Biochemist: The target is an acyl dehydratase from Pseudomonadota: MSELKSYEGYCVGASIGELTQAVDQSMIDAYADASGDINPLHIDPEFAKTTFFGRTIAHGLLTLAFVSRVLSAWNWQGWAYGGELNVSFLGPVYPGDTVRVSGDIEQIEKRKDGVYARCQLVCFCGERTVLKGFVISKISK

The starting binder is: MKSKVPAEAFKEAFEAGELPGLADDKAFQAAAKYLAPLAPSPGATITIKFHRDEEKNTSTVDVELKEGDRRVSVKAILDEDDELLEIETKIN

Predicted structure:
């Protein structure tokens, strides 16, 4: 196995895309309805007021869906063939926040069964990091 | 900031399986319904592994949530139309 600086148009250090997405309560409510995750932490302000957060917060999976939009635009074909997504949820996303998603190719690696890209991922709300992780995608064959 | 229109457009895309990278693999979108017990909070880590069997035209989504000592795992197998064939959930 060996590290590569580039492979067929993929380059270490290159951005895989960015997304800026405003989040409000109506979007959180729509996600709750669509996903079936109606936990009152996300949709009931009176319940949320009793929690550590003090307010409703977006579903972690809603934030992850924003990441998925960046991955799709980047040409996500590789993750369907043995990809991996690993993310840590580092902070809440509140109604009124704007989520900024970005990622870049951190490493390209030749393996026995193909060439793989590892991309780092991050989401910010203002200066707060709310999600961090990586995706591994097969970019060959 | 956008109002209702972005939320409705998002909902339509989610329901249509058009949530992107993950939506080109409708296995993740369909499996998201079965991942509801993984209501992750700050401090949690999710690992999602995807596999496609092109000969059988099936997709597998393996999800693990880790939060402190707690682990929740879901494995979903879907057919070519992203209809659920098999699902297993483990909670420790």
């Amino acid at each position: 196995m060996s590290e590569l600086k580039s492979y067929e148009g993929y380059c270490v250090g290159a951005s895989i895309g960015e997304l800026t997405q405003a989040v409000d309560q109506s979007m959180i409510d729509a996600y709750a309805d669509a996903s079936g995750d109606i936990n009152p932490l996300h949709i009931d302000p009176e319940f949320a007021k009793t929690t550590f957060f003090g307010r409703t917060i977006a579903h972690g999976l809603l934030t992850l869906a924003f990441v998925s939009r960046v991955l799709s635009a980047w040409n996500w074909q590789g993750w369907a063939y043995g990809g991996e997504l690993n993310v840590s949820f580092l902070g809440p996303v509140y109604p009124g926040d704007t989520v900024r998603v970005s990622g870049d190719i951190e490493q390209i690696e030749k393996r026995k069964d193909g060439v793989y890209a590892r991309c780092q991922l991050v989401c910010f709300c203002g200066e707060r990091t709310v999600l961090k992780g990586f995706v591994i995608s097969k970019i060959s064959k | 900031m956008k109002s209702k229109v972005p939320a409705e457009a998002f909902k339509e895309a989610f329901e249509a399986g058009e949530l992107p990278g993950l939506a080109d693999d409708k296995a993740f979108q369909a499996a998201a319904k079965y991942l509801a017990p993984l209501a992750p909070s700050p401090g949690a880590t999710i690992t999602i592994k995807f596999h496609r069997d092109e000969e059988k035209n099936t997709s597998t989504v393996d999800v693990e949530l880790k939060e402190g000592d707690r682990r929740v795992s879901v494995k979903a197998i879907l057919d070519e139309d992203d209809e659920l064939l098999e699902i297993e959930t483990k909670i420790n």

Structural biologist: Every structure and binding effect here is computed rather than measured.

Biochemist: The first step changes binder Lys4 to Ile and Glu15 to Asp. Lys4 has no lasting contact, and Glu15 lies near the target's like-charged Asp33. What happens?

Structural biologist: The prediction is essentially unchanged, so the start remains our working design. Neither new residue engages the target, and easing that repulsion apparently offers little.

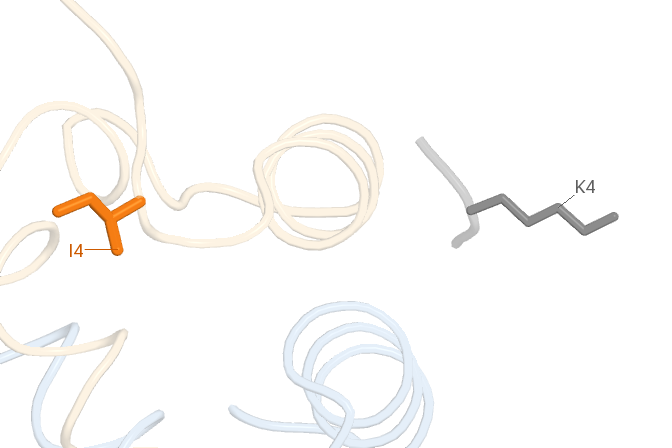
Binder Lys4 to Ile, with no target residue nearby; close-ups show old side chains in gray, new ones in orange and target residues in blue. Dashes in these pictures mark polar contacts in a single prediction; the text goes by what most predictions agree on, which may be fewer bonds.

Biochemist: What about binder Met1 to His, Ala7 to Tyr and Phe50 to His? Ala7 touches target Ser26, while Phe50 rests against target Trp79.

Structural biologist: They are computed to be neutral and are dropped. The binder shifts, Tyr7 loses contact, and His50 adds a hydrogen bond to target Ala80's backbone, so the effects may cancel.

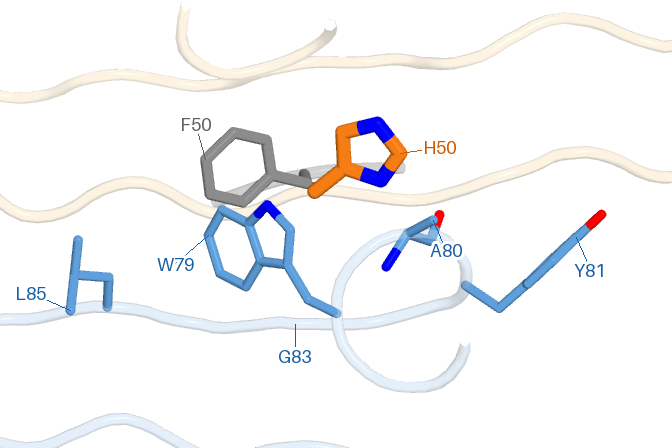
Binder Phe50 to His, near target Trp79 and Ala80.

Biochemist: And Pro20 to Asp, Leu22 to Ile and Phe50 to Lys? The originals touch target Arg69, Ser68 and Trp79, respectively.

Structural biologist: A predicted loss, so they are discarded. In a shifted pose, binder Asp20 loses contact and Lys50 lies against target Trp79 and Ala80, a nonpolar patch that may disfavor charge.

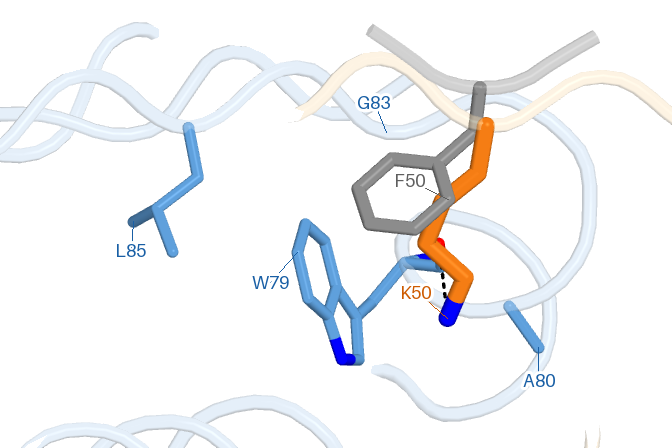
Binder Phe50 to Lys, beside target Trp79 and Ala80.

Biochemist: Next come Ala36 to Ile and Ile46 to Met. Ala36 grazes target Asp37; Ile46, on the binder's first strand, touches target Phe89 and pairs with target Val87's backbone.

Structural biologist: This is computed to be favorable and becomes the working design. Ile36 meets target Ser35, and Met46 keeps the pairing while reaching target Leu61. Either longer side chain could improve the fit.

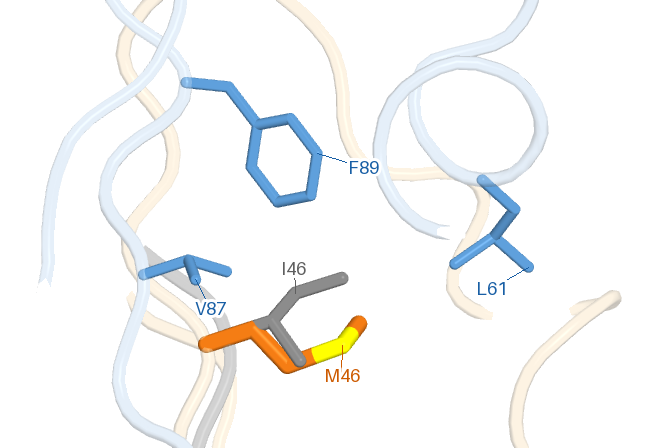
Binder Ile46 to Met, with target Leu61, Val87 and Phe89.

Biochemist: How about Met1 to Ala and Ile48 to Val? Binder Ile48 pairs with target Leu85's backbone.

Structural biologist: No real difference is predicted, and neither is kept. Valine preserves the pairing, probably because it also suits a strand.

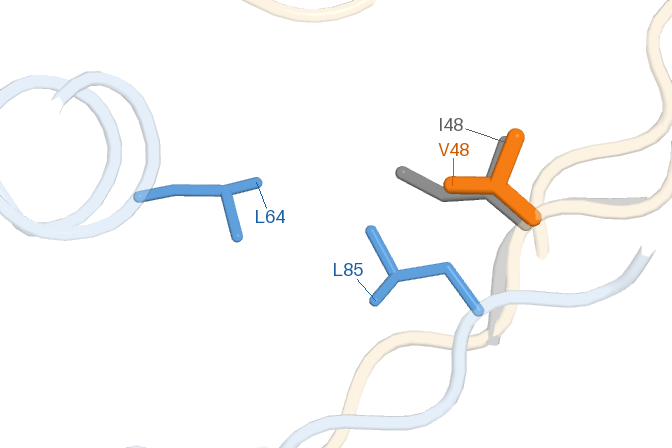
Binder Ile48 to Val, near target Leu64 and Leu85.

Biochemist: In the binder's loops, Ser3 to Asn and Ala39 to Asn? Only Ala39 brushes the target, at Asp37.

Structural biologist: The prediction stays level, and the working design stands. The pose moves and Asn39 hydrogen-bonds to target Asp37 and His42, perhaps merely repaying the cost of displacing water.

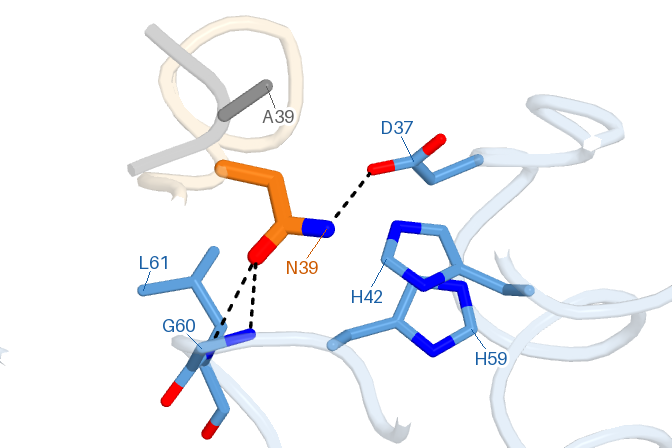
Binder Ala39 to Asn, beside target Asp37 and His42.

Biochemist: Then Ser3 to Tyr, Thr45 to Ala and Met46 to Trp? Thr45 hydrogen-bonds to target Ser88, and Met46 contacts target Leu61.

Structural biologist: A large predicted loss rules them out. No reliable pose emerges, so crowding by the bulky tryptophan is only a guess.

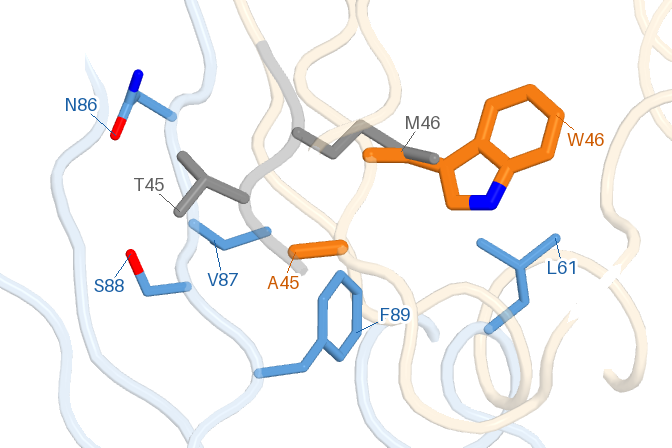
Binder Met46 to Trp and Thr45 to Ala, overlaid on the earlier pose near target Leu61, Ser88 and Phe89.

Biochemist: What of Lys11 to Ile, Pro40 to Ile and Lys49 to Thr? Lys11 forms a salt bridge with target Asp33, Pro40 touches target Leu61 and Phe89, and Lys49 meets target Glu84.

Structural biologist: They are computed to be strongly unfavorable and are dropped. The binder shifts, the salt bridge disappears, and Ile40 and Thr49 only skim the target. Losing proline's rigidity may contribute.

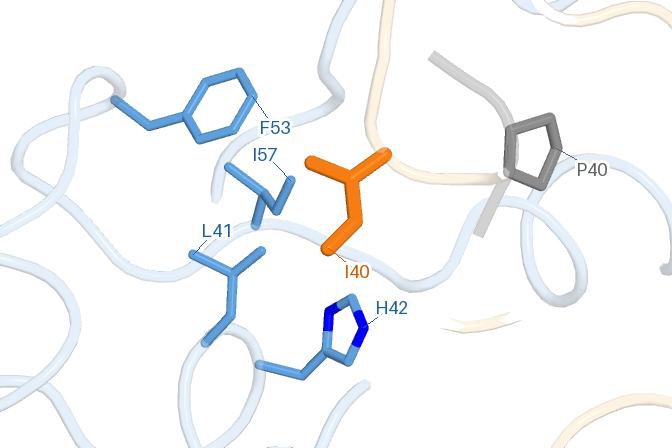
Binder Pro40 to Ile, near target Leu41 and Phe53.

Biochemist: And Ala7 to Ile with Thr47 to Leu? Ala7 now lacks contact; Thr47 touches target Glu84 and hydrogen-bonds to target Asn86.

Structural biologist: That is a predicted tie, so neither is adopted. Leu47 lies against both residues, suggesting the hydrogen bond is replaceable.

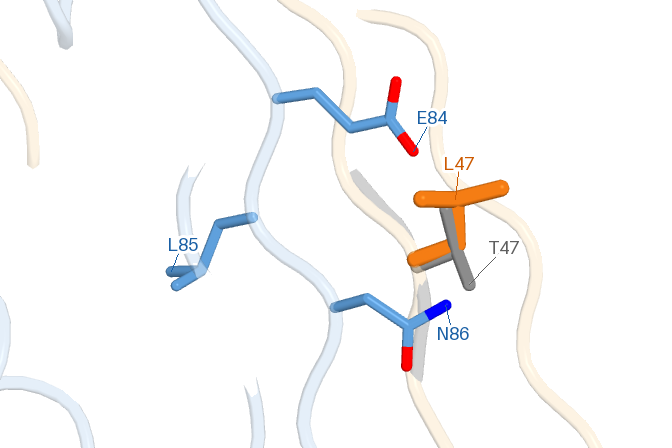
Binder Thr47 to Leu, with target Glu84 and Asn86.

Biochemist: Now Ala27 to Leu, Lys33 to Arg, Leu38 to Ala and Phe50 to Met. Only Phe50 has steady partners, target Ala80 and Gly83.

Structural biologist: A predicted gain carries all four forward. In a shifted pose, Met50 nestles against target Trp79 and Ala80, and binder Leu22 reaches target Ala65. Flexible, nonpolar methionine may fit better, though its contribution isn't isolated.

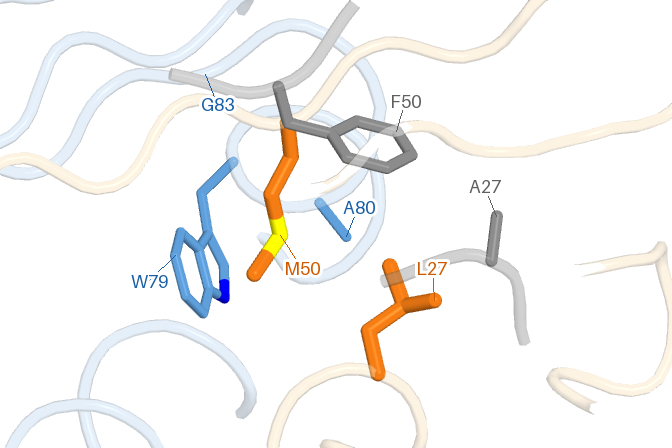
Binder Phe50 to Met and Ala27 to Leu, with target Trp79 and Ala80.

Biochemist: What about Ala23 to Gly, Glu64 to Thr and Ala76 to Val? None of these binder residues steadily touches the target.

Structural biologist: They are computed to be favorable and join the working design. They remain out of contact, but binder Phe10 gains target Phe66, and binder Ile48 gains target Leu64. The effect may be indirect, since threonine and valine suit the strands they occupy.

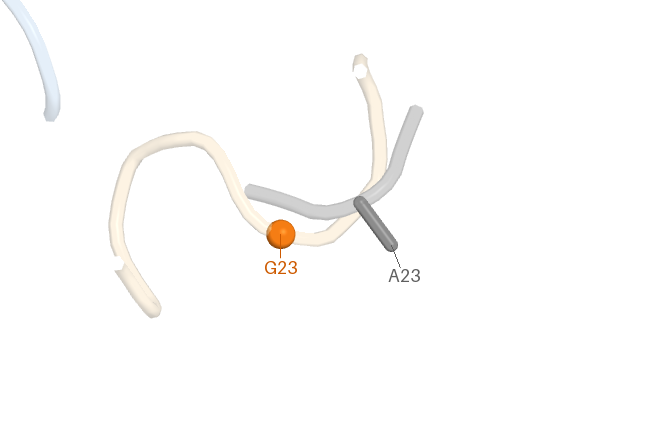
Binder Ala23 to Gly, with no target residue close enough to show.

Biochemist: Next, Ser41 to Met, Pro42 to Ile and Met46 to Arg? Ser41 grazes target Phe89, Pro42 sits against target Phe53, Ile57, Gly91 and Pro92, and Met46 touches target Leu61 and Phe89.

Structural biologist: The predicted loss is large, and none survives. No dependable pose remains to explain it, but placing charge among nonpolar residues or loosening the proline loop could be costly.

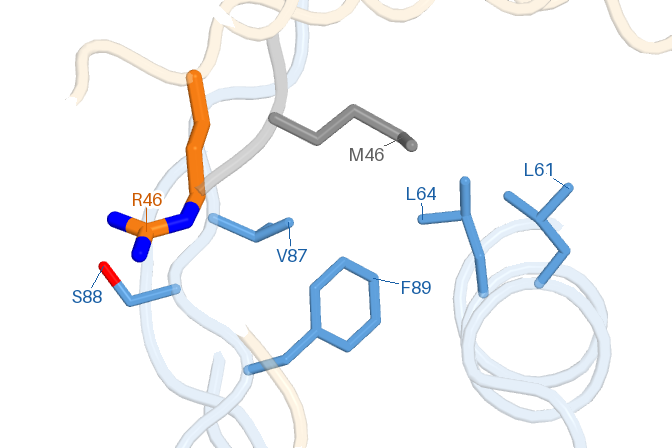
Binder Met46 to Arg, near target Leu61, Leu64 and Phe89.

Biochemist: And binder Glu18 to Lys, Gln29 to Leu and Ile77 to Val, all currently without lasting contacts?

Structural biologist: They bring a predicted gain and are kept. Lys18 reaches target Ala30, and Leu29 brushes target Ala65. Binder Ala9 and Phe10 settle against target Ala34, although Phe10 gives up other partners. That repacking may be the benefit.

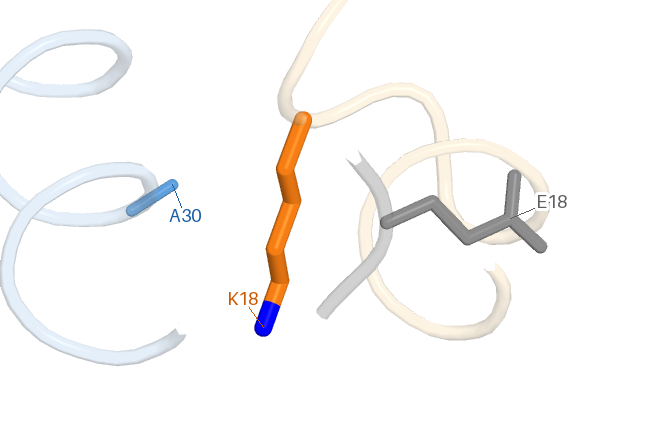
Binder Glu18 to Lys, beside target Ala30.

Biochemist: How do Leu27 to Trp, Arg33 to Ser and Pro40 to Trp fare? Leu27 touches target Ala80, Arg33 hydrogen-bonds to the target backbone at Ala34 and Ser35, and Pro40 meets target Gly60, Leu61 and Phe89.

Structural biologist: They are computed to be strongly unfavorable and are set aside. Trp27 finds target Trp76 and Trp79, but Ser33 loses contact and Trp40 hardly reaches target Leu61. Compact proline probably fits that site better.

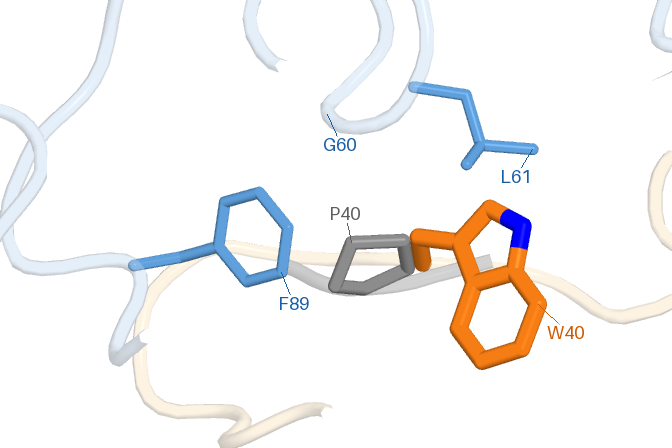
Binder Pro40 to Trp, with target Gly60, Leu61 and Phe89.

Biochemist: Then Arg33 to Lys, Ile36 to Pro and Arg52 to Tyr? Arg33 has those backbone bonds, Ile36 touches target Gly36 and Asp37, and Arg52 meets target Tyr81.

Structural biologist: A large predicted loss leaves the working design as it is. Tyr52 adds backbone pairing with target Tyr81, but Lys33 lacks arginine's hydrogen bonds and Pro36 scarcely contacts the target. Proline may also distort the binder's second helix.

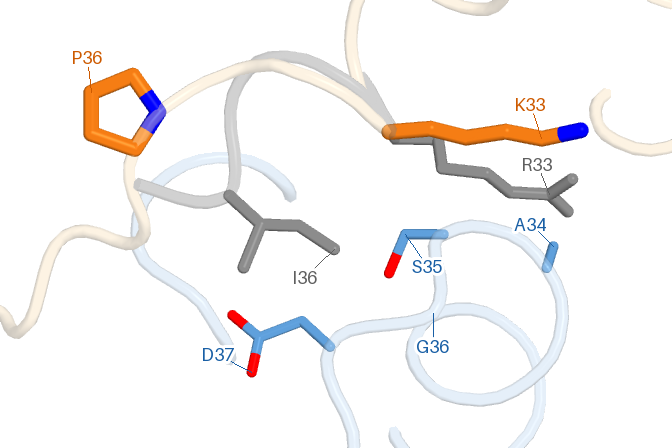
Binder Arg33 to Lys and Ile36 to Pro, along target Ala34 through Asp37.

Biochemist: Suppose Arg33 to Lys comes with Ile36 to Lys and Met46 to Leu? The first two start with the same contacts, and Met46 spans target Leu61 and Phe89.

Structural biologist: That is computed to be unfavorable and is dropped. Lys36 hydrogen-bonds to target Gly36, but Lys33 makes only glancing contact and Leu46 misses target Leu61, perhaps lacking methionine's reach.

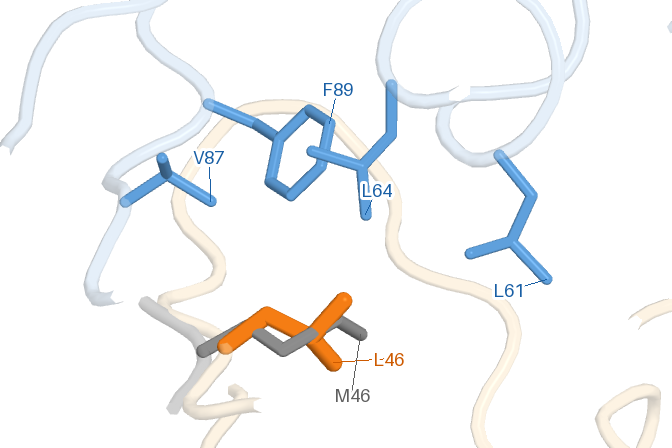
Binder Met46 to Leu, near target Leu61 and Phe89.

Biochemist: And Pro20 to Met, Gly21 to Tyr and Met46 to Val? Pro20 touches target Met27, Gly21's backbone bonds to target Gln21, and Met46 sits as before.

Structural biologist: A predicted loss, so none is retained. Tyr21 takes over target Met27 as binder Met20 disengages. Val46 also misses target Leu61, again suggesting that reach matters.

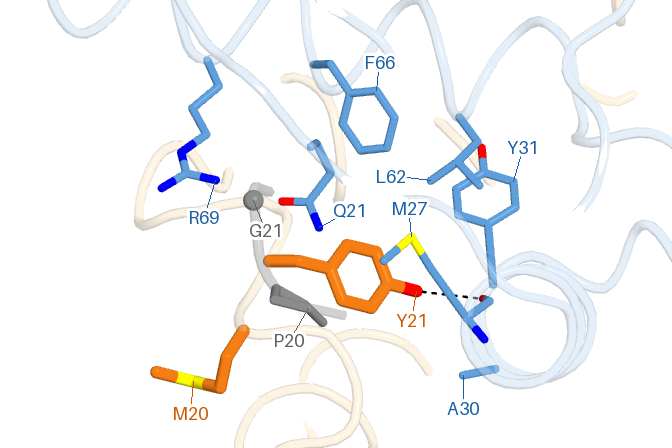
Binder Gly21 to Tyr and Pro20 to Met, near target Gln21, Met27 and Arg69.

Biochemist: What about Asp25 to Asn, Met50 to Val and Glu54 to Gln? Asp25 contacts target Ser68 and Ser72, Met50 target Trp79 and Ala80, and Glu54 target Tyr81.

Structural biologist: The step is computed to be unfavorable and is discarded. Asn25 leaves target Ser72, but most contacts persist, so they don't clearly explain the result.

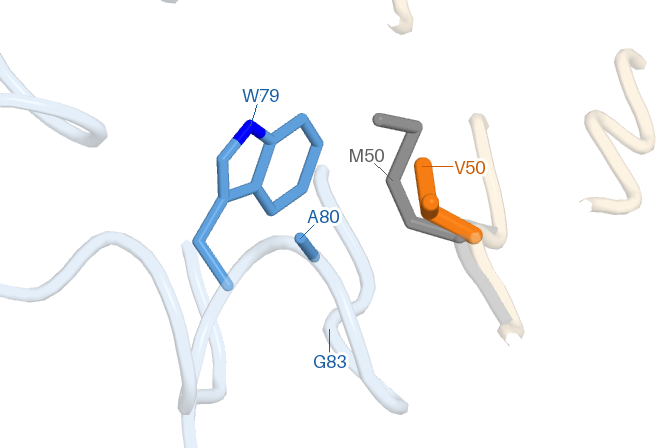
Binder Met50 to Val, beside target Trp79 and Ala80.

Biochemist: And Gly21 to Ser, Arg33 to Ala and Glu54 to Asp? Gly21 bonds to target Gln21 and Arg33 to target Ala34 and Ser35, while Glu54 touches target Tyr81.

Structural biologist: The prediction hardly moves, so these are left out. Ser21's backbone bonds to target Arg69 and Asp54 bonds to target Tyr81, possibly offsetting the lost arginine bonds.

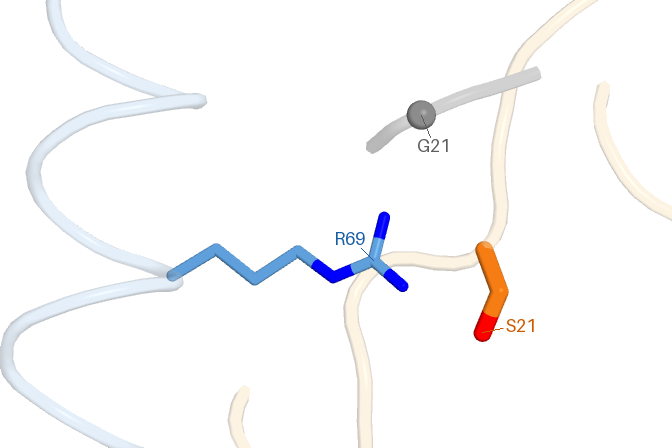
Binder Gly21 to Ser, near target Arg69.

Biochemist: Which design comes out best overall?

Structural biologist: The working design after step thirteen, with a large predicted gain over the start: MKSKVPAEAFKEAFEAGKLPGLGDDKLFLAAARYLIPAAPSPGATMTIKMHRDEEKNTSTVDVTLKEGDRRVSVKVVLDEDDELLEIETKIN

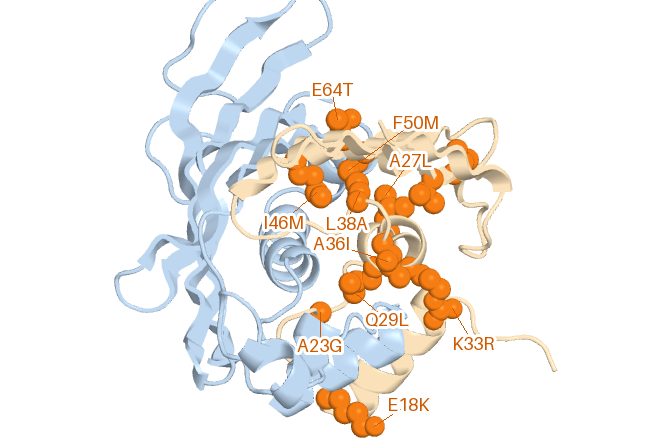
The final complex, with the target pale blue, the binder pale orange and side chains that differ from the start as orange spheres.

Biochemist: So what does this target want from a binder?

Structural biologist: The predictions favor a binder strand, Gly43 through Met50, whose backbone pairs along target Gly82 through Phe89. Flexible nonpolar side chains suit it: Met46 for target Leu61 and Phe89, and Met50 for target Trp79 and Ala80. Just before that strand, they favor compact Pro40 and Pro42. Binder Phe10, Leu22 and Phe28 cover the target's helices with nonpolar surface, Ile36 meets an adjoining target loop, and Asp25 and Arg33 supply hydrogen bonds, though Arg33 appears replaceable.

Because changes come in groups, individual preferences remain inferences. Still, the predictions disfavor sets that replace those prolines, put proline at binder position 36, place bulky, charged or shorter branched residues at 46, or put lysine or valine at 50. Extra hydrogen bonds alone do not ensure a predicted gain.